Mutations in a nanobody designed against acylphosphatase

The target was acylphosphatase from Campylobacterota.

Target sequence: MEWYRFIIHGRVQGVFYRKFVSQALMRKQIKGYIQNLPDDTVEVVVEIFDDDFDSVMKILKEGSPLSSIDEITYEIIDDAQFNTDGFEIRY

Starting nanobody: QVQLVESGGGLVQAGGSLRLSCAASGRGFRNFTVGWFRQAPGKEREIVGAISYNGDSTYYADSVRGRVTISRDYAQNTVYLQMNSLKPEDTAVYYCAAFQRVPLGGFGGTSDVDYWGQGTQVTVSS

This is the structural model for those sequences.
Amino acid sequence: MEWYRFIIHGRVQGVFYRKFVSQALMRKQIKGYIQNLPDDTVEVVVEIFDDDFDSVMKILKEGSPLSSIDEITYEIIDDAQFNTDGFEIRY
Amino acid sequence: QVQLVESGGGLVQAGGSLRLSCAASGRGFRNFTVGWFRQAPGKEREIVGAISYNGDSTYYADSVRGRVTISRDYAQNTVYLQMNSLKPEDTAVYYCAAFQRVPLGGFGGTSDVDYWGQGTQVTVSS
């Protein structure tokens, strides 16, 4: 398992992106969080197996009905600041 | 911390074939998009082709379309470039490159690459 940090670029704030993505990730019982960033991007941090990456990426690309995605960047991180089970929306 | 090592380069006559390999080490490589670039003497590094992290999409530059194939072996963390019908114009140093991004447009130039290999020389004699 690894902590993956995704940054989603596009029209992703003010379009219910966090709501739709969090619901999909919660249905898969994925641990992590989602948060709007000040630069108009969305951050998603999840603890997943490498084999789960494609299913998460598909959720992130689908987003919400009103969102549009230009690019998703990602990295494996070693120091995720997350200490609860489940998935949360951070404001 | 991804390391990329290319191999399989060498001298080949025009019309011949070569298969280049890119062996990778590091966490998460199976989830990177991998590209092949080349740099001929006195020219800028240019894309040859790429394969998406899940293998569903491939891209080939017009200069090599129909003559090259990119494939990957997830178990061995290796990506291959099969080159056929080689021409003297294909003479270059070939580089493996890894991307930690999924653009919904085409692949970018060299500035989008997160990790480079050291390169392998391909020389095509006439």

All structures and binding outcomes described here came from computation, and none was measured.

Binding was first evaluated for R101Y, which was predicted to hurt it badly relative to the starting design, the initial template. Arg101 (numbered sequentially along the chain) sat in the nanobody's CDR3, where it formed a salt bridge with the target's Glu71 and lay against both that residue and Thr73. With tyrosine there, the nanobody could not be placed reliably on the target. A neutral ring cannot pair with a carboxylate as arginine does, so the lost charge was a plausible cause.

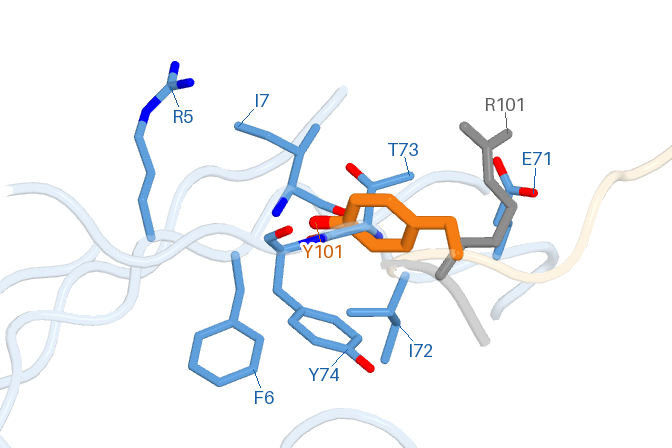
R101Y laid onto the template's pose, with the old side chain in gray, the new one in orange and target residues, including Glu71 and Thr73, in blue. Each close-up shows one of several predicted models, with close polar atoms joined by dashes; only those that persist from model to model count as bonds in the text.

The R30F variant was expected to leave the nanobody far less able to bind. In the template, Arg30 of CDR1 rested against the target's Asp50 and made a salt bridge with Asp51. The variant gave no dependable model of the complex, probably because phenylalanine offered a hydrophobic ring to two adjacent acids, which prefer water or a positive partner.

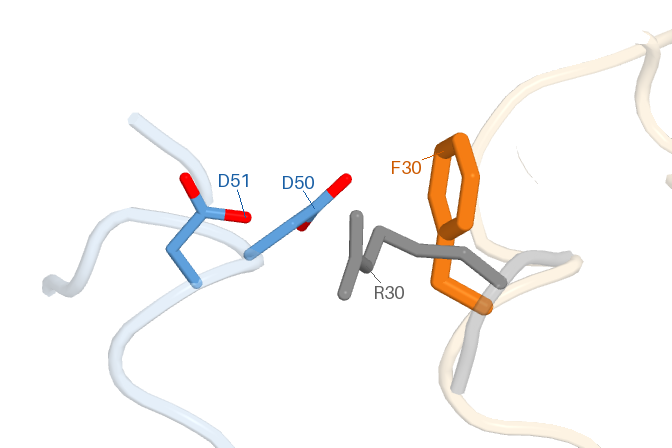
R30F superimposed on the template's pose beside target Asp50 and Asp51.

V102L made the nanobody, by prediction, neither a tighter nor a looser binder than the template. Val102 in CDR3 touched the target's Met57 and shared a main-chain hydrogen bond with its Ile72. Leucine preserved both and also reached target Lys61, while the nanobody's Phe32 lost contact with target Tyr74. The gain and the loss may have cancelled, and valine was retained.

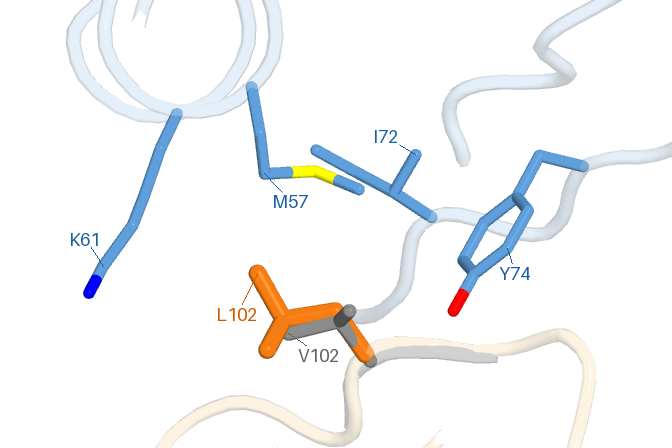
V102L with target Met57, Lys61, Ile72 and Tyr74.

When L104P was evaluated, it helped predicted binding. Leu104 in CDR3 had lain against the target's Lys61, Ile69 and Asp70, with a main-chain hydrogen bond to Asp70. Proline made no consistent contact with the target, although the nanobody's Val102 now reached Lys61. The contacts alone did not explain the improvement. Proline restricts the backbone and may have held the loop in a shape suited to binding. This variant became the template.

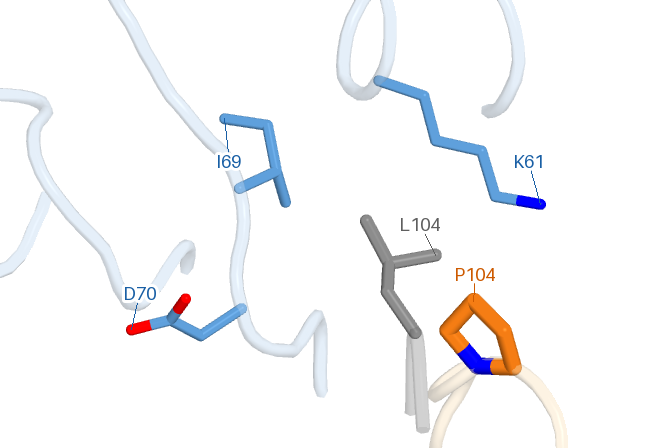
L104P near target Lys61, Ile69 and Asp70.

The Y53V variant was modelled as much less able to bind than the new template. Tyr53 in CDR2 had packed against the target's helical residues Phe53, Asp54 and Met57, and had hydrogen-bonded to Asp54. No trustworthy binding arrangement emerged with valine, which was presumably too short to cover that surface and had no side-chain group to supply the hydrogen bond.

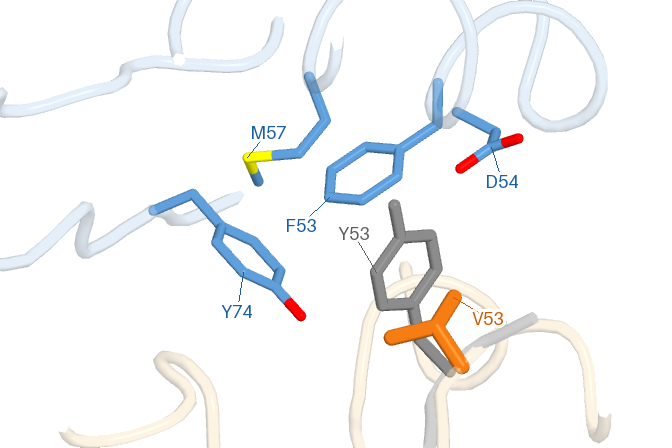
Y53V laid onto the template's pose, with target Phe53, Asp54 and Met57.

R101D was predicted to make the nanobody a far looser binder. It removed the CDR3 arginine that paired with target Glu71 and leaned on Thr73, and the variant's position on the target was left uncertain. Aspartate would put a negative charge near the glutamate, so repulsion may have compounded the loss of the salt bridge.

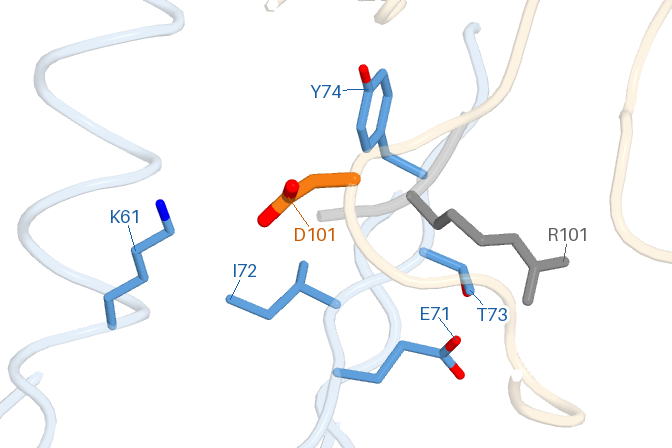
R101D overlaid on the template's pose, with target Lys61 and Glu71 through Tyr74.

Binding was next computed for Q100M, which hurt it. Gln100 in CDR3 lay against the target's Tyr74 and held its backbone through both a main-chain hydrogen bond and a side-chain one. Methionine kept the packing and the main-chain bond, and added contact with target Glu75, but the side-chain bond disappeared with the amide. The extra packing apparently did not repay the loss of a well-placed polar group along this strand.

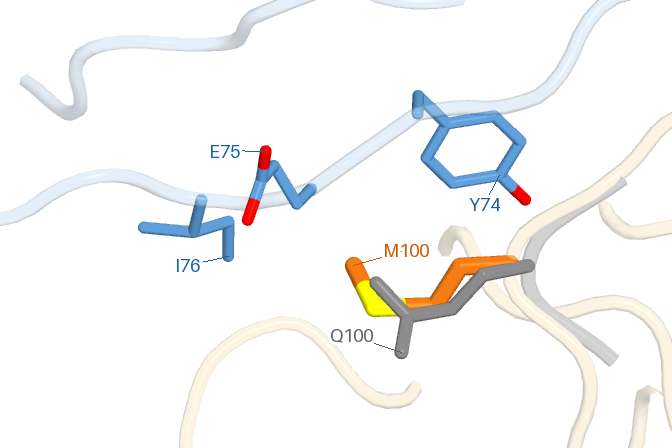
Q100M alongside target Tyr74, Glu75 and Ile76.

The R30Y variant was expected to be far less capable of binding. It gave up the CDR1 arginine's salt bridge to target Asp51 and its fit against Asp50, and no reliable complex was obtained. Tyrosine failed much as phenylalanine had despite its hydroxyl, suggesting that this acidic spot called for a positive charge or a flexible side chain.

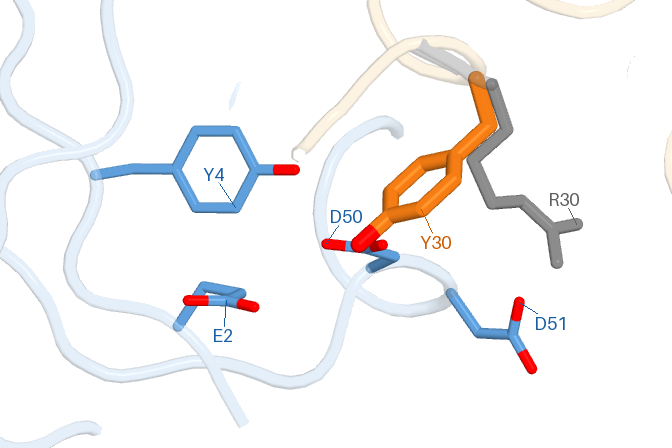
R30Y placed on the template's pose, with target Glu2, Tyr4, Asp50 and Asp51.

N54G produced a much looser predicted binder than the template. Asn54 in the nanobody's CDR2 had hydrogen-bonded to the target's Asp54, whereas glycine made no lasting contact. The size of the penalty suggested that this bond mattered, although the added backbone freedom of glycine could also have unsettled the nanobody's neighbouring Tyr53.

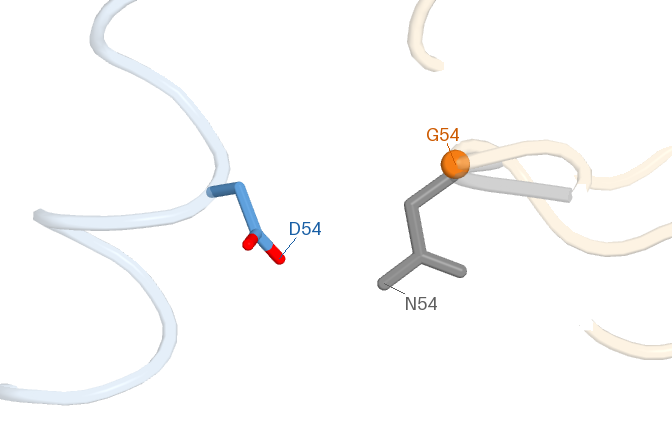
N54G opposite target Asp54.

Evaluation of N31Y showed a severe loss of predicted binding. Asn31 in CDR1 had hydrogen-bonded to target Tyr4 and to the backbone of Asp50, touched Phe53, and bonded to Tyr74 through its own main chain. The tyrosine variant could not be positioned with confidence. A large ring probably could not reproduce the bonds that the compact amide made among these target residues.

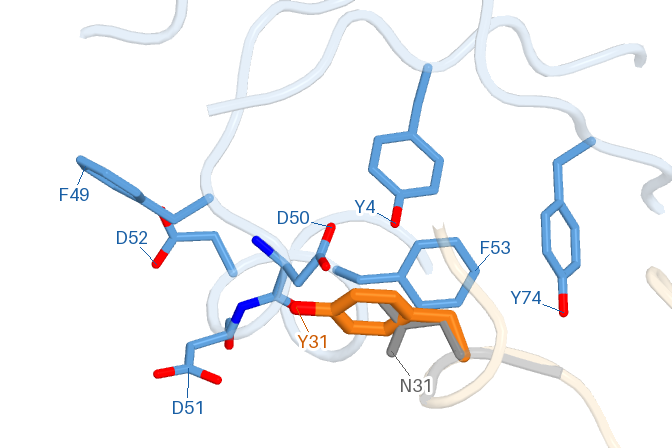
N31Y laid onto the template's pose among target Tyr4, Asp50, Phe53 and Tyr74.

The N31H variant was predicted to leave the nanobody less able to bind. Histidine packed against target Tyr4, Asp50 and Phe53, kept the main-chain bond to Tyr74 and hydrogen-bonded to Asp50, but asparagine's bonds to Tyr4 and the Asp50 backbone were gone. Elsewhere in the nanobody, Arg30 gained a salt bridge with target Asp50, and Gln100 stopped packing against target Tyr74. A polar ring could evidently be accommodated, yet its new contacts seemed worth less than the original ones.

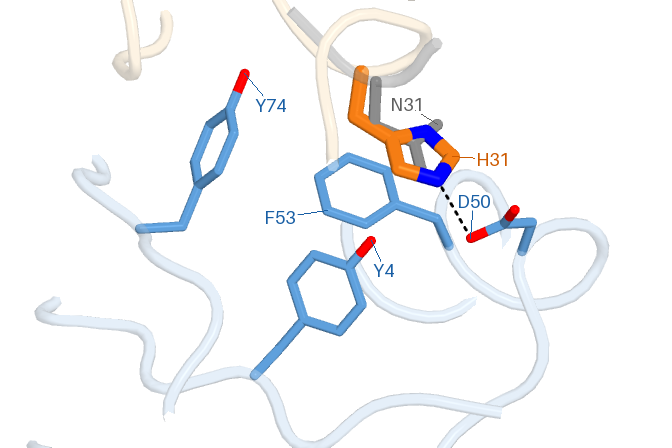
N31H with target Tyr4, Asp50, Phe53 and Tyr74.

R101L made the nanobody a far weaker binder in the calculations. Leucine might have imitated the aliphatic part of arginine against target Thr73, but it could not form the salt bridge with Glu71, and the binding mode was poorly defined. Aromatic, acidic and aliphatic replacements had now all failed at this CDR3 position, which pointed to the positive charge as the important feature.

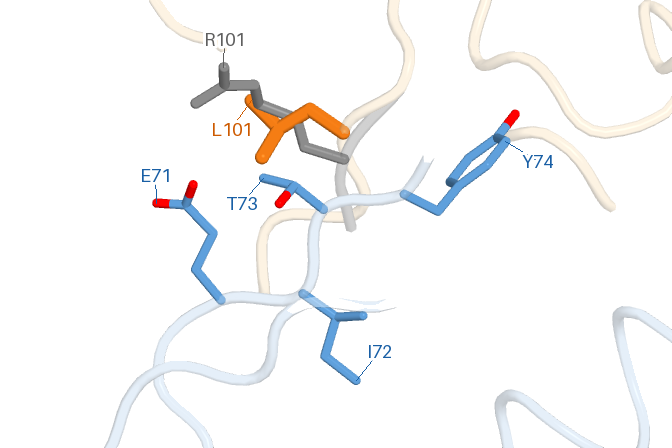
R101L beside target Glu71, Ile72, Thr73 and Tyr74.

Binding was modelled for R27L, which hurt it greatly. Arg27 in CDR1 had formed salt bridges with the target's Glu2 and Asp78 while lying against Ile76. With leucine, no convincing arrangement of the two proteins was found. Since leucine is a reasonable partner for isoleucine, the missing interactions with the acids were the likelier explanation.

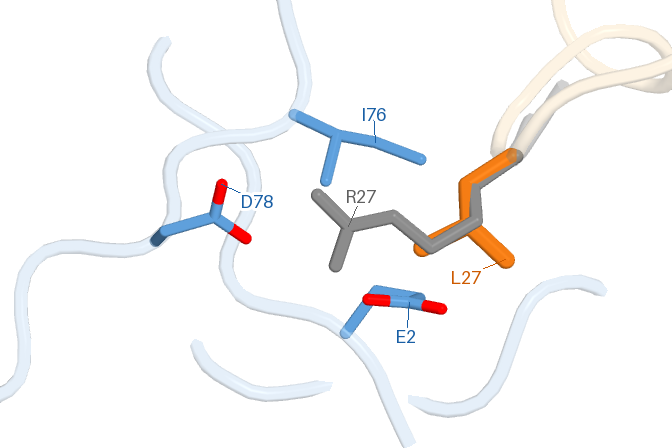
R27L superimposed on the template's pose, with target Glu2, Ile76 and Asp78.

The Y53S variant was expected to bind far less well than the template. It removed the CDR2 ring that covered target Phe53, Asp54 and Met57, and left the complex without a dependable geometry. Serine retained a hydroxyl, but probably too close to the backbone to reach Asp54 as tyrosine had. Together with the valine result, this suggested that the site needed the reach and broad surface of the ring.

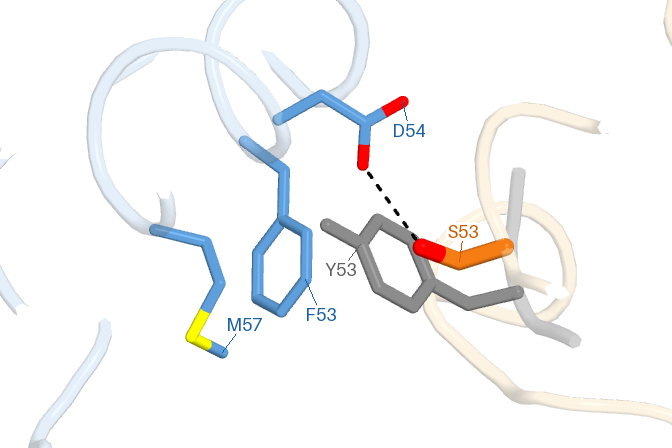
Y53S facing target Phe53, Asp54 and Met57.

N31F gave a looser predicted binder. Phenylalanine at this CDR1 position touched target Asp50 and Phe53 and kept the main-chain bond to Tyr74, but made no side-chain hydrogen bonds. The nanobody's Gln100 gained contact with target Glu75, while its Phe32 and Val102 lost contact with target Tyr74 and Lys61, respectively. Every ring tried here did worse than asparagine, consistent with a need for its particular hydrogen bonds. The contacts did not reveal why tyrosine cost the most.

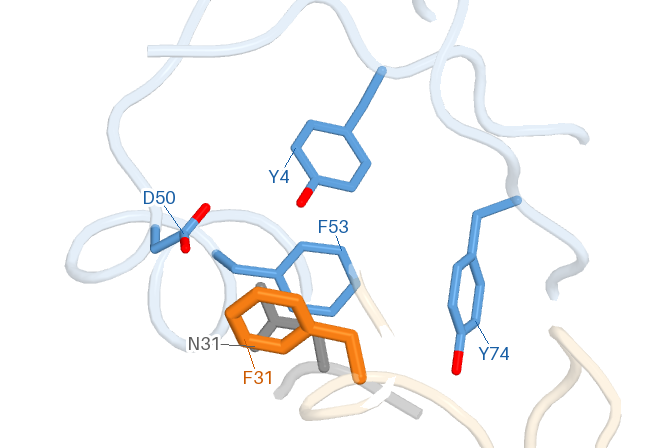
N31F among target Tyr4, Asp50, Phe53 and Tyr74.

When binding was computed for G28R, the mutation hurt it. Gly28 in CDR1 had only grazed the target's Tyr4, Asp50 and Ile76, and arginine added a salt bridge with Asp50. That seemingly favorable contact did not account for the result. Glycine may have allowed a loop conformation, or a close approach to the target, that a large side chain made more costly.

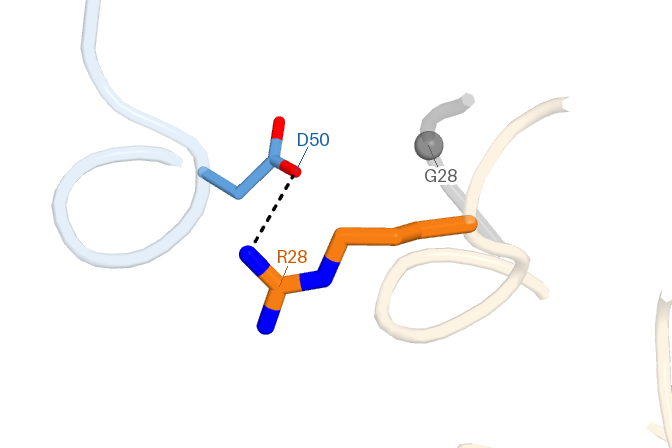
G28R beside target Asp50, with the template laid onto the variant's pose.

The F99G variant was predicted to leave the nanobody much less able to bind. Phe99 in CDR3 had made only marginal contact with target Tyr74, yet without it the nanobody had no well-defined place on the target. Direct contact explained little here. More plausibly, the ring supported the loop from within the nanobody, and glycine removed that support while making the backbone more flexible.

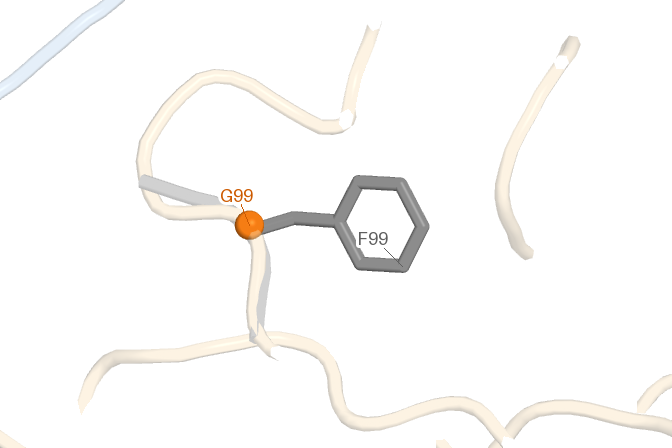
F99G overlaid on the template's pose, with no target residue near enough to be drawn.

P103S was predicted to make the nanobody a tighter binder than the template. Proline and serine alike only brushed the target's Asp70 and Glu71 from this CDR3 position. The other change, the nanobody's Asp112 coming close to the like-charged target Glu71, would ordinarily be unfavorable, so the contacts left the gain unexplained. Replacing the first of two consecutive prolines may have relaxed the loop. The template now carried P103S/L104P.

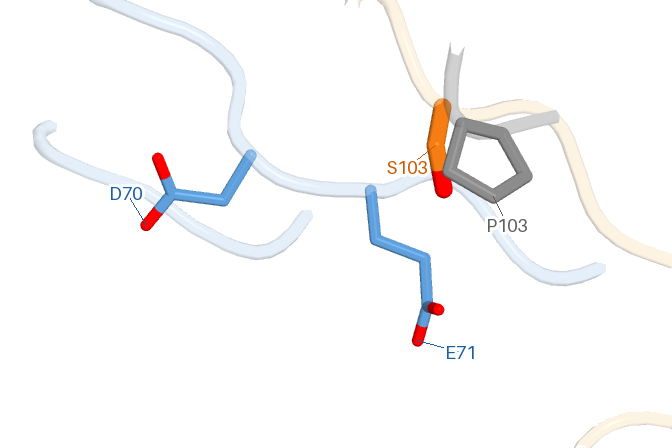
P103S near target Asp70 and Glu71.

Binding was evaluated for T33S, which helped it in the prediction. Like the threonine before it, Ser33 in CDR1 scarcely contacted target Tyr74. The difference appeared in CDR3, where Ser103 gained a hydrogen bond to the backbone of target Asp70. Removing a methyl group may have let the loops settle slightly differently, making the benefit an indirect one. The mutation was kept.

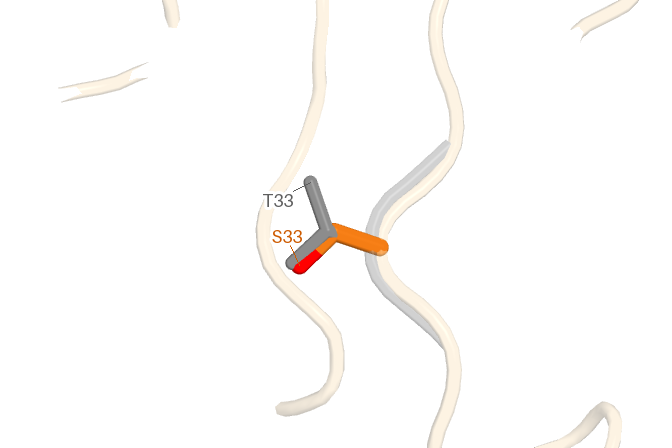
T33S in close-up, with no target residue near enough to be drawn.

The best design was therefore T33S/P103S/L104P. It was predicted to bind far better than the starting nanobody, and its interface was modelled with confidence.

Final sequence: QVQLVESGGGLVQAGGSLRLSCAASGRGFRNFSVGWFRQAPGKEREIVGAISYNGDSTYYADSVRGRVTISRDYAQNTVYLQMNSLKPEDTAVYYCAAFQRVSPGGFGGTSDVDYWGQGTQVTVSS

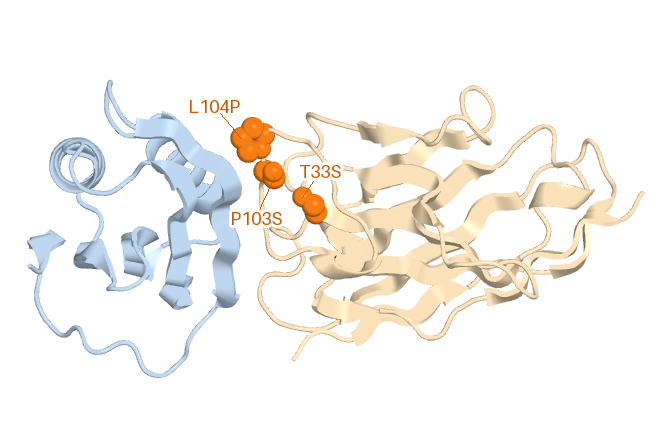
The whole final complex, with the target in pale blue, the nanobody in pale orange and the side chains of T33S/P103S/L104P as orange spheres.

Overall, the predictions favored a binder that met this target's acidic surface with well-placed arginines: Arg27 for target Glu2 and Asp78, Arg30 for Asp50 and Asp51, and Arg101 for Glu71. They favored a large aromatic residue, Tyr53, against the target helix bearing Phe53, Asp54 and Met57. They also preferred hydrogen-bonding amides, with Asn31 engaging target Tyr4 and the Asp50 backbone, Asn54 engaging target Asp54, and Gln100 engaging the backbone of target Tyr74. The main chain of CDR3 paired with the target strand at Ile72 and Tyr74, and either valine or leucine at nanobody position 102 served against target Met57.

The predictions argued against replacing those arginines with neutral or acidic residues, shrinking Tyr53, or trading the amides for rings, hydrophobic chains or glycine. They also favored keeping the nanobody's Gly28 and Phe99, so sparse contact did not mean that a position was free to change. The predicted gains came at the margins of the interface, from serines at nanobody positions 33 and 103 and proline at 104, which probably adjusted the loops while leaving the main charged, aromatic and amide contacts in place.